# Designing a minibinder against dermatopontin

The target is dermatopontin from *Biomphalaria glabrata*.

Target sequence: AYINLPGQPFDFQCPAGQVISRVSSVYDVLLEDRQWEFGCRTENVTQTCSTSGYANDFGLPLSYSCPGKKVLTGIRSYHDNQIEDRRFTFRCCDVMSKATTGCHVSEQVNQFNGPMLLEVSAGQAIKGAISQHDVAFEDRVWKFKLCK

Starting binder: SERERHQEKLRMQQAAIERQGKTPEWNEAVAAYYQDKLDAGKASPLKQERLRALIAFLKARIAEMQ

Here is the predicted structure of the unmutated complex.
Amino acid sequence: AYINLPGQPFDFQCPAGQVISRVSSVYDVLLEDRQWEFGCRTENVTQTCSTSGYANDFGLPLSYSCPGKKVLTGIRSYHDNQIEDRRFTFRCCDVMSKATTGCHVSEQVNQFNGPMLLEVSAGQAIKGAISQHDVAFEDRVWKFKLCK
Amino acid sequence: SERERHQEKLRMQQAAIERQGKTPEWNEAVAAYYQDKLDAGKASPLKQERLRALIAFLKARIAEMQ
Repeated sequence: AYINLPGQPFDFQCPAGQVISRVSSVYDVLLEDRQWEFGCRTENVTQTCSTSGYANDFGLPLSYSCPGKKVLTGIRSYHDNQIEDRRFTFRCCDVMSKATTGCHVSEQVNQFNGPMLLEVSAGQAIKGAISQHDVAFEDRVWKFKLCK
Repeated sequence: SERERHQEKLRMQQAAIERQGKTPEWNEAVAAYYQDKLDAGKASPLKQERLRALIAFLKARIAEMQ
């Protein structure tokens, strides 16, 4: 189930010992915002975590990587009705002994106003995100940095 | 162009209104929502133009339903 109503903030964190393994979103063309849903998977992560400041300003590009060997375990966001965009913060936690090595950036996961679904393959984790906003579509397109 | 993308968005929104807006009450609520955005005075000129078109579209639909 989606964790937010269009226009409303959300603050998602995976349970201890888990990482974000699924990102799903749909766009409400009338209310001009997205609903989000996240899935988690058990992983050898510690409770050594950090939370970023806002990774973007409204309307501007987002390019974020979790620091060090940390991987994504949470996302927080709120919406601005003037710009019709969101700002994001990211919670990242250390992985045990299996350091993230081979990394690549995914293909674009969604078209403007289209649905988004990222399912992270076993053995991979989300290390970062890249996103741009369009003022007319009032939406963002997304790519994710995935590491083994 | 930005104007063309706004026009594309307007067509998408009008189509969604036609699919979902089955009652006068629904159309009134959505029109009020867009009017509040317009009244806030912070939308860009192209967004203001789109909002006015959406509100007019919704009001015409309400009139047709009565």

Nothing here is measured in a laboratory: every structure and every outcome is a computed prediction.

## Variant 1

In the starting binder, W26 in helix 2 rests against target L30, and the loop residue K42 against target Q82. Binder S1 and A15 make no lasting contact. Evaluate the effect of S1N, A15E, W26Y and K42H on affinity.

Result: Predicted affinity decreases, so the starting design remains the running best. Y26 and H42 keep the same partners, but binder K9 and M12 stop touching target V29. Disturbed packing may be responsible, though no one mutation can be blamed.

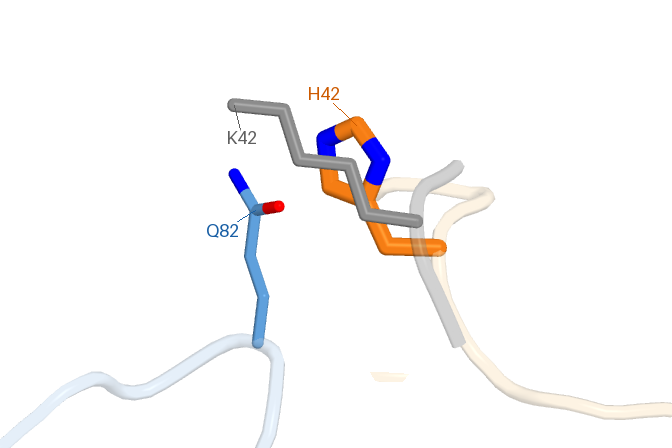
K42H beside target Q82, with the old side chain in gray, the new one in orange and the target in blue. Here and below, any dashes link polar atoms that lie close in one sampled model; the text counts only contacts that most of the models share.

## Variant 2

Binder Q14 sits in helix 1 without a steady partner on the target. Does Q14L leave binding unchanged?

Result: No, predicted binding goes up slightly, and this becomes the running best. L14 is also off the interface, although binder M12 now reaches target F137. Leucine favors helices, so the benefit may be indirect.

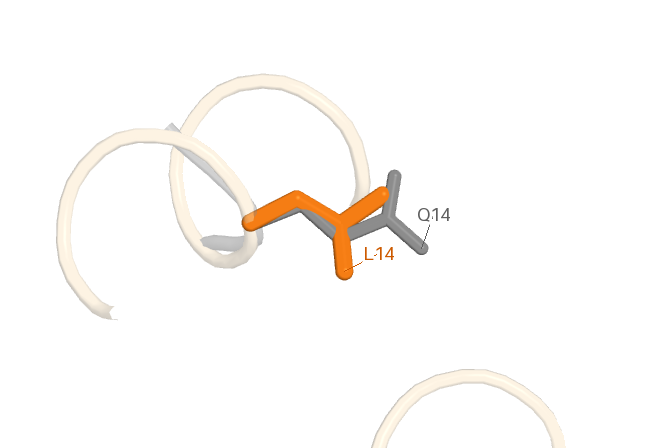
Q14L, with no target residue near enough to draw.

## Variant 3

Binder E8 lies against target F137. Its neighbor K9 touches target V29, hydrogen-bonds to Y27 and the F137 backbone, and forms a salt bridge with E138. Binder Y33 engages target L31 and N81, while binder E64 has no partner. Tighter or looser binding after E8I, K9M, Y33R and E64A?

Result: Much looser, by prediction. The binder cannot be placed reliably, so there are no new contacts to explain the loss.

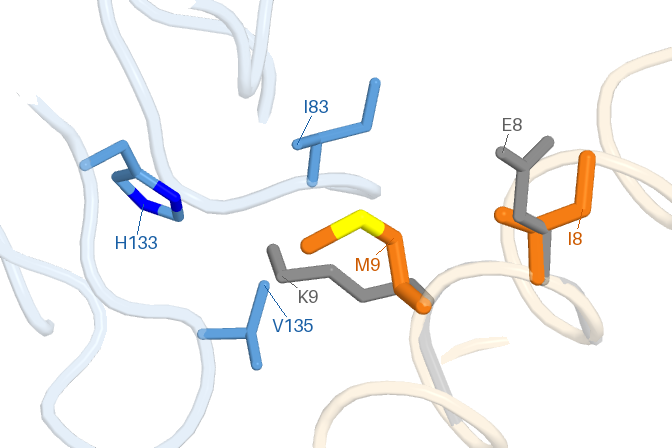
K9M and E8I near target I83, H133 and V135, with the old binder laid onto the new pose.

## Variant 4

Binder L14 has no steady contact with the target. Claim: the L14M variant is a better binder than the running best. Agree or disagree?

Result: Disagree; it is predicted to be about equal, and leucine stays. M14 also lies off the interface, and some contacts lapse elsewhere at no evident cost. Both side chains are hydrophobic and suit helices, which may make them interchangeable here.

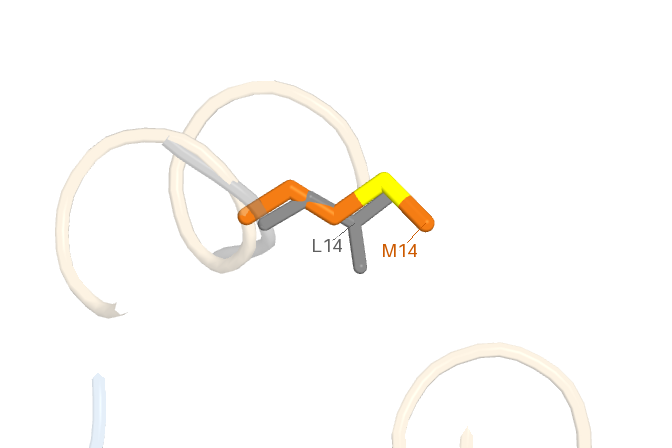
L14M, with no target residue within drawing range.

## Variant 5

Binder E8 and W26 touch target F137 and L30, respectively. Binder Y33, in helix 2, leans on target L31 and hydrogen-bonds to its backbone and to N81. How would you describe the impact of E8I, W26F and Y33R on binding?

Result: Negative, most likely, as modelled. The new residues keep those contacts, and R33 adds salt bridges to target E32 and E84. Binder M12 loses target F137, but the contacts offer no clear cause. Extra salt bridges do not guarantee a gain.

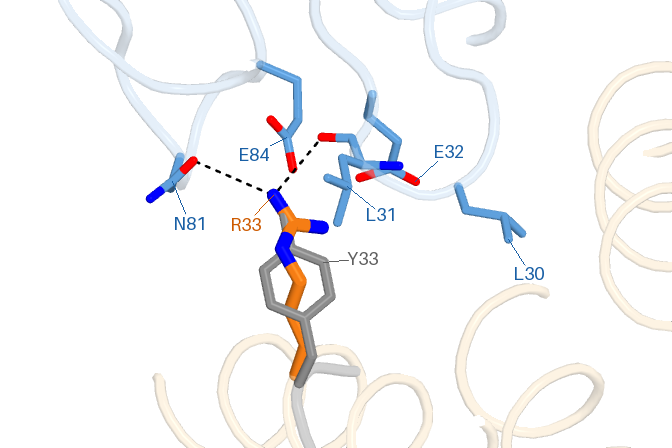
Y33R among target L30, L31, E32, N81 and E84.

## Variant 6

Binder H6 touches target A136, and binder M12 touches target N113 and F137. On helix 2, Y33 engages target L31 and N81, while K37 bonds to target N81 and pairs with E32 and E84. Is binding diminished in the variant carrying H6D, M12H, Y33I and K37H?

Result: Yes, predicted binding is greatly diminished, and no dependable arrangement emerges. Histidine, shorter and mostly neutral, probably replaces K37 poorly between the target's glutamates, though the other mutations may contribute.

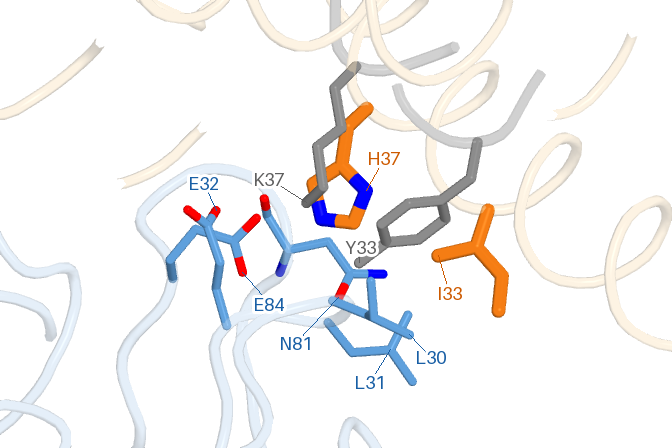
K37H and Y33I with target L30, L31, E32, N81 and E84.

## Variant 7

Binder K9 contacts target Y27 and V29, hydrogen-bonds to Y27 and the F137 backbone, and pairs with E138. Evaluate the effect of K9M alone on affinity.

Result: There is no discernible effect on predicted affinity, and lysine stays. M9 gives up the polar bonds but lies against target Y27, V29 and E32. Packing by a long, flexible side chain may compensate for the missing charge.

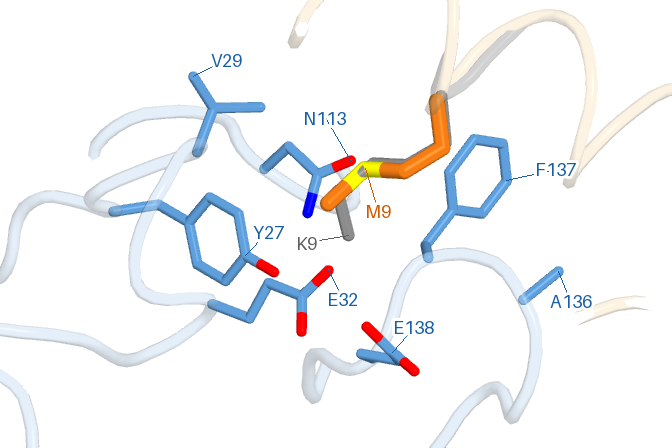
K9M amid target Y27, V29, E32, N113, A136, F137 and E138.

## Variant 8

Binder E2 touches target V135, whereas E18 in helix 1 and V30 in helix 2 have no steady partners. Do E2I, E18R and V30L leave binding unchanged?

Result: No, predicted binding goes up, and all three enter the running best. I2 still touches target V135, and R18 makes no contact. Binder L30 and Q13 now both pack against target L30. Better burial of that target leucine is a plausible reason, although V30L is not tested alone.

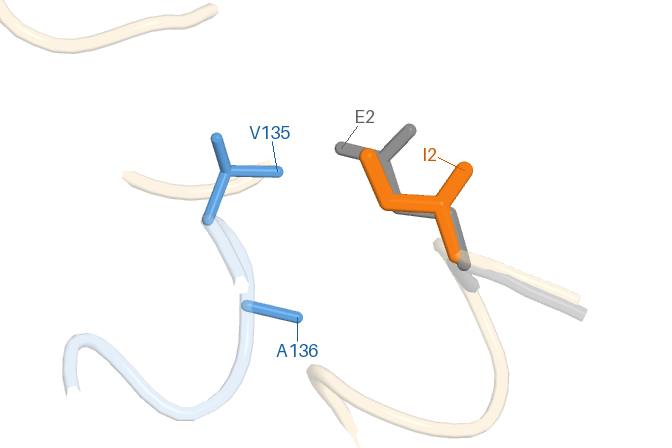
E2I beside target V135 and A136.

## Variant 9

Binder W26 meets target L30, binder Y33 holds target L31 by its side chain and backbone, and binder N27 has no partner. Tighter or looser binding after W26F, N27L and Y33R?

Result: Neither, really, in the prediction, so the running best stands. F26 and R33 keep those contacts, L27 gains none, and R33 pairs with target E32 and E84. Binder I2, R5 and E8 lose packing, perhaps offsetting the new salt bridges.

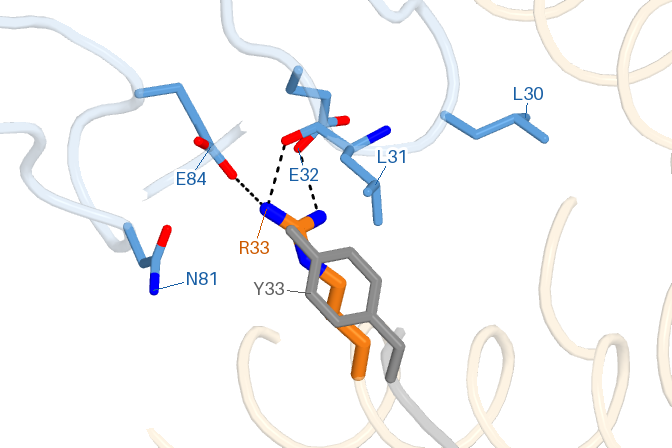
Y33R with target L30, L31, E32, N81 and E84.

## Variant 10

Binder E8 touches target F137, binder K9 engages target Y27, V29, F137 and E138, and binder L30 meets target L30. Claim: the variant with E8L, K9W and L30F is a better binder than the running best. Agree or disagree?

Result: Disagree; it is predicted to bind far worse. F30 reaches target L30 and L31, but L8 loses contact. W9 lies against target Y27, V29 and N113, with a hydrogen bond replacing the E138 salt bridge. Binder R5 also lets go of target D134. The bulky rings may shift how helix 1 sits.

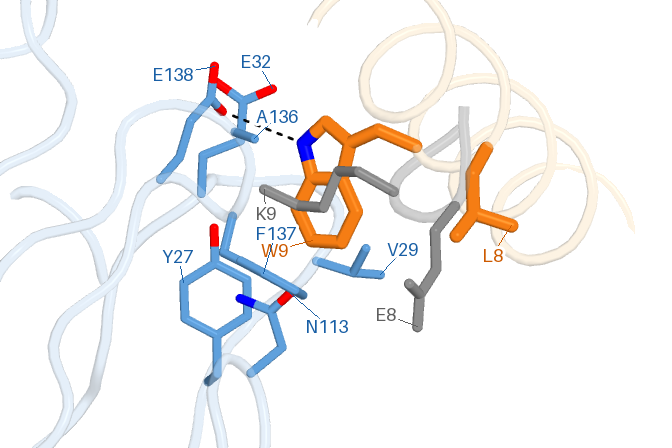
K9W and E8L with target Y27, V29, E32, N113, A136, F137 and E138.

## Variant 11

Binder Y33 rests on target L31 and hydrogen-bonds to its backbone. How would you describe the impact of Y33R alone on binding?

Result: Negligible, most likely, as computed, and the running best is unchanged. R33 reproduces both interactions without forming a salt bridge. Either long side chain with a hydrogen-bond donor seems able to serve target L31.

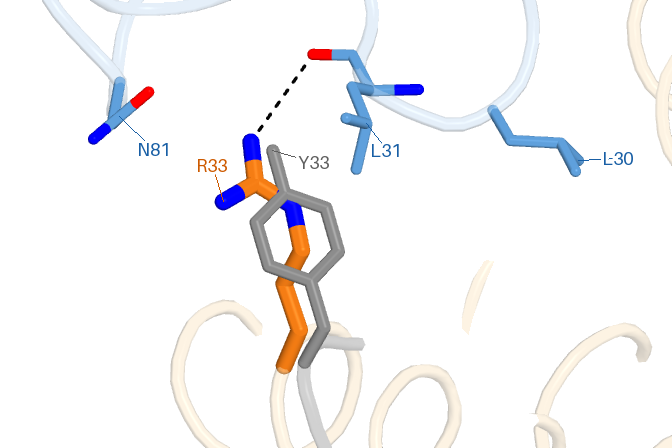
Y33R beside target L30, L31 and N81.

## Variant 12

Binder R5 pairs with target D134 and touches F137. Binder Q13 lies along target V29 and L30, hydrogen-bonding to the V29 backbone and E32. Binder K37 bridges target E32 and E84. Is binding diminished in the variant carrying R5K, Q13V and K37N?

Result: Yes, sharply so in the prediction, which yields no trustworthy complex. Valine cannot make glutamine's side-chain hydrogen bonds, and asparagine lacks lysine's charge, so a broken network around target E32 is a reasonable suspect.

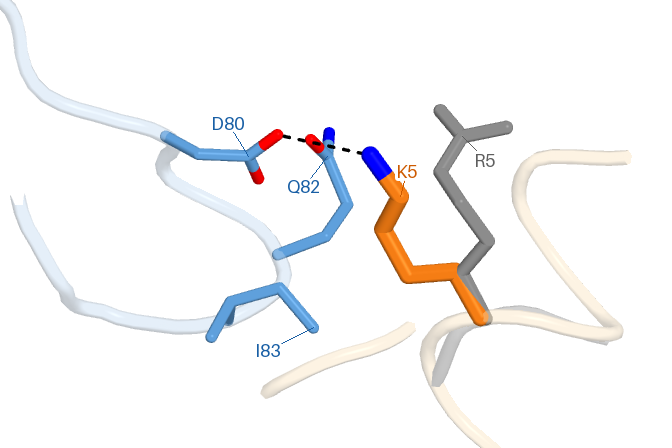
R5K near target D80, Q82 and I83, with the old binder laid onto the new pose.

## Variant 13

In the binder, R19 has no partner, Q20 grazes target L30, W26 rests on that same leucine, and Y33 holds target L31. Evaluate the effect of R19E, Q20K, W26F and Y33R on affinity.

Result: Predicted affinity shows no discernible change, and nothing is carried forward. Each position behaves much as before, apart from a salt bridge between R33 and target E84. Phenylalanine appears large enough to cover target L30.

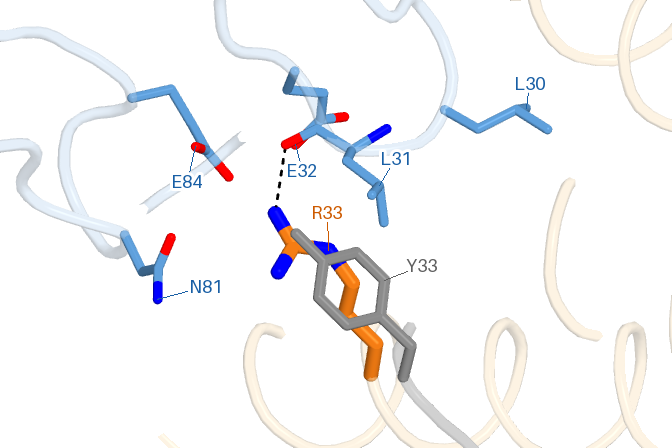
Y33R alongside target L30, L31, E32, N81 and E84.

## Variant 14

Binder P45, in helix 3, makes no lasting contact with the target. Does P45R leave binding unchanged?

Result: No, predicted binding goes down slightly. R45 finds no partner either, and contacts shift along helix 1. Proline may help set the start of helix 3, but the contacts do not establish a cause.

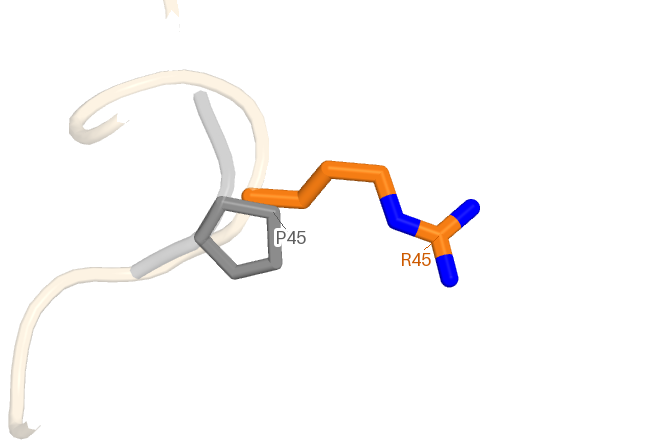
P45R, with no target residue close enough to show.

## Variant 15

Binder E8, Y33 and K42 lie against target F137, L31 and Q82, respectively. Tighter or looser binding after E8I, Y33R and K42Y?

Result: Looser, as modelled. Each replacement keeps its partner, but binder K9 loses packing with target Y27, and binder M12 with target F137. Since Y33R alone is neutral, suspicion falls on E8I, K42Y or the combination.

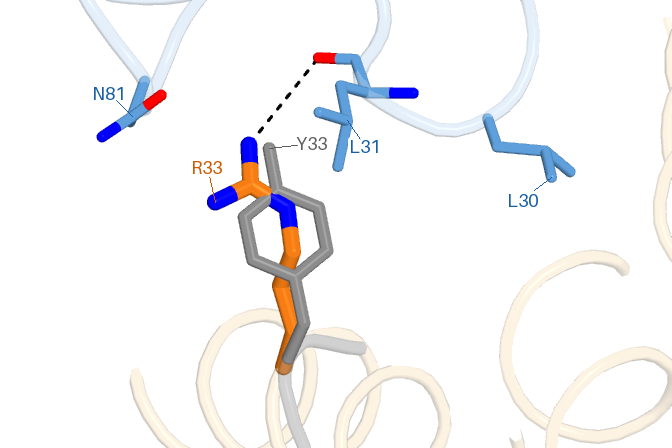
Y33R next to target L30, L31 and N81.

## Variant 16

Binder L30 touches target L30, whose backbone accepts a hydrogen bond from binder Y34. In helix 3, R50 pairs with target E32 and E138. Claim: the variant with L30Y, Y34M and R50Y is a better binder than the running best. Agree or disagree?

Result: Disagree; its predicted binding is far worse. Y30 contacts target L30 and bonds to its backbone, but M34 only brushes the target and Y50 has no steady partner. Losing the R50 salt bridges and the Y34 hydroxyl probably outweighs anything Y30 adds.

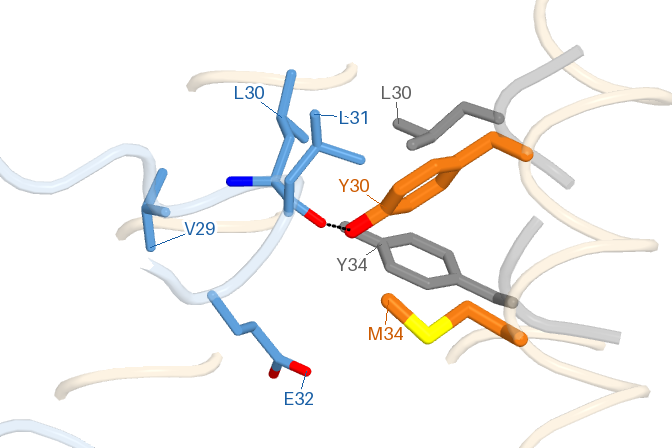
L30Y and Y34M with target V29, L30, L31 and E32.

## Variant 17

Binder W26 and Y33 engage target L30 and L31, respectively, while K59 and E64 in helix 3 lie off the interface. How would you describe the impact of W26F, Y33R, K59R and E64M on binding?

Result: Positive, most likely, by prediction, and all four join the running best. F26 and R33 keep their partners, R33 takes over the salt bridge to target E84 from binder K47, and binder M12 gains target N113. R59 and M64 make no steady contact. Because W26F and Y33R bring no gain in variants 9 and 13, the helix 3 mutations may help indirectly, though neither is isolated.

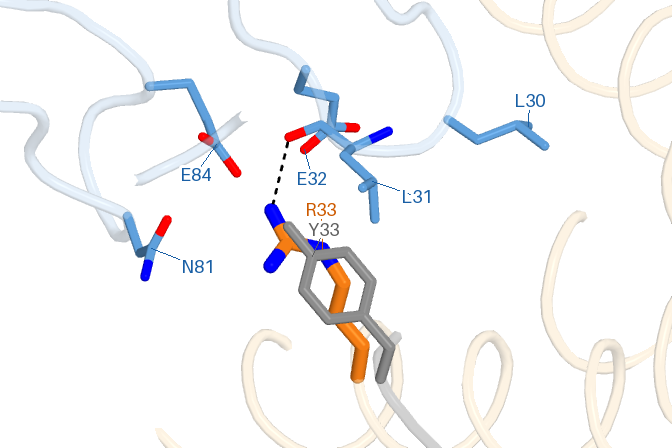
Y33R amid target L30, L31, E32, N81 and E84.

## Variant 18

In the binder, I2 now only grazes target V135 and A136, E8 touches target F137, F26 touches target L30, and L14 has no partner. Is binding diminished in the variant carrying I2E, E8I, L14Q and F26W?

Result: Yes, predicted binding falls steeply. E2, I8 and W26 lie against target V135, F137 and L30, respectively, and Q14 makes no contact. Binder M12 loses target F137, and binder R33 its bond to the target L31 backbone. These modest changes do not readily explain so large a drop.

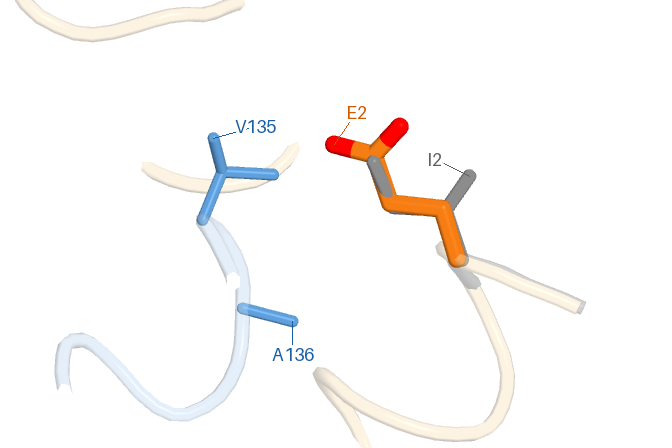
I2E beside target V135 and A136.

## Variant 19

Binder K9 engages target Y27, V29, N113, F137 and E138. Binder R33 holds target L31 and E84, and binder R50 bridges target E32 and E138. Evaluate the effect of K9N, R33T and R50Y on affinity.

Result: Predicted affinity decreases greatly, and the binder has no reliable placement. All three mutations remove positive charge facing target glutamates, a likely cause. Uncharged M9 and Y33 are tolerated earlier, however, so lost reach or the loss of R50 may matter more.

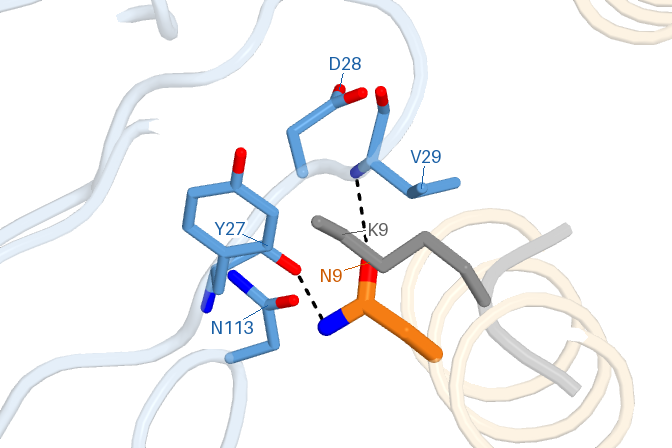
K9N near target Y27, D28, V29 and N113, with the old binder laid onto the new pose.

## What the target wants

The best design is variant 17, which differs from the start by E2I, Q14L, E18R, W26F, V30L, Y33R, K59R and E64M. It is predicted to bind far better than the starting binder, with moderate confidence in the modelled interface.

Final binder: SIRERHQEKLRMQLAAIRRQGKTPEFNEALAARYQDKLDAGKASPLKQERLRALIAFLRARIAMMQ

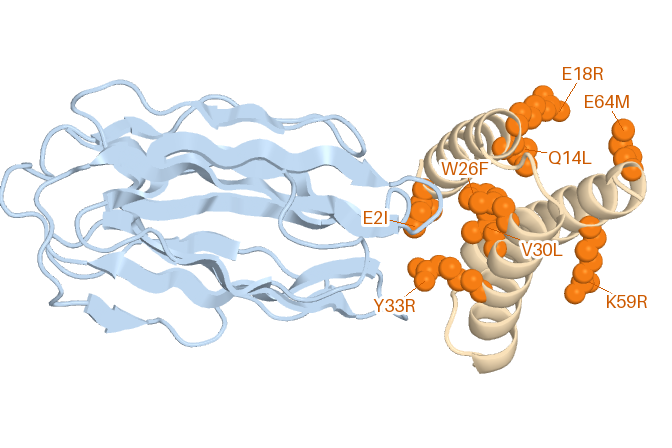
The final complex, with the target in pale blue, the binder in pale orange and the side chains that differ from the start as orange spheres.

The predictions favor long, positive side chains facing the target's acids: binder R5 at target D134, binder K37 at target E32 and E84, binder K47 at target E138, and binder R50 at target E32 and E138. They also favor a hydrophobic cradle for target L30, built from binder A16, I17, F26 and L30, with binder Q13 and Y34 hydrogen-bonding to the backbone of that target loop. Binder H6 covers target A136, while binder E8 and M12 cover target F137.

At binder positions 9 and 33, reach seems to matter more than charge: lysine or methionine serves at 9, and tyrosine or arginine at 33. Away from the interface, the predictions slightly prefer leucine to glutamine at 14 and proline to arginine at 45.

They discourage replacing binder K37 or R50, making position 8 hydrophobic, and putting tryptophan or asparagine at 9. Every variant with such a change fares worse, although each carries other mutations too.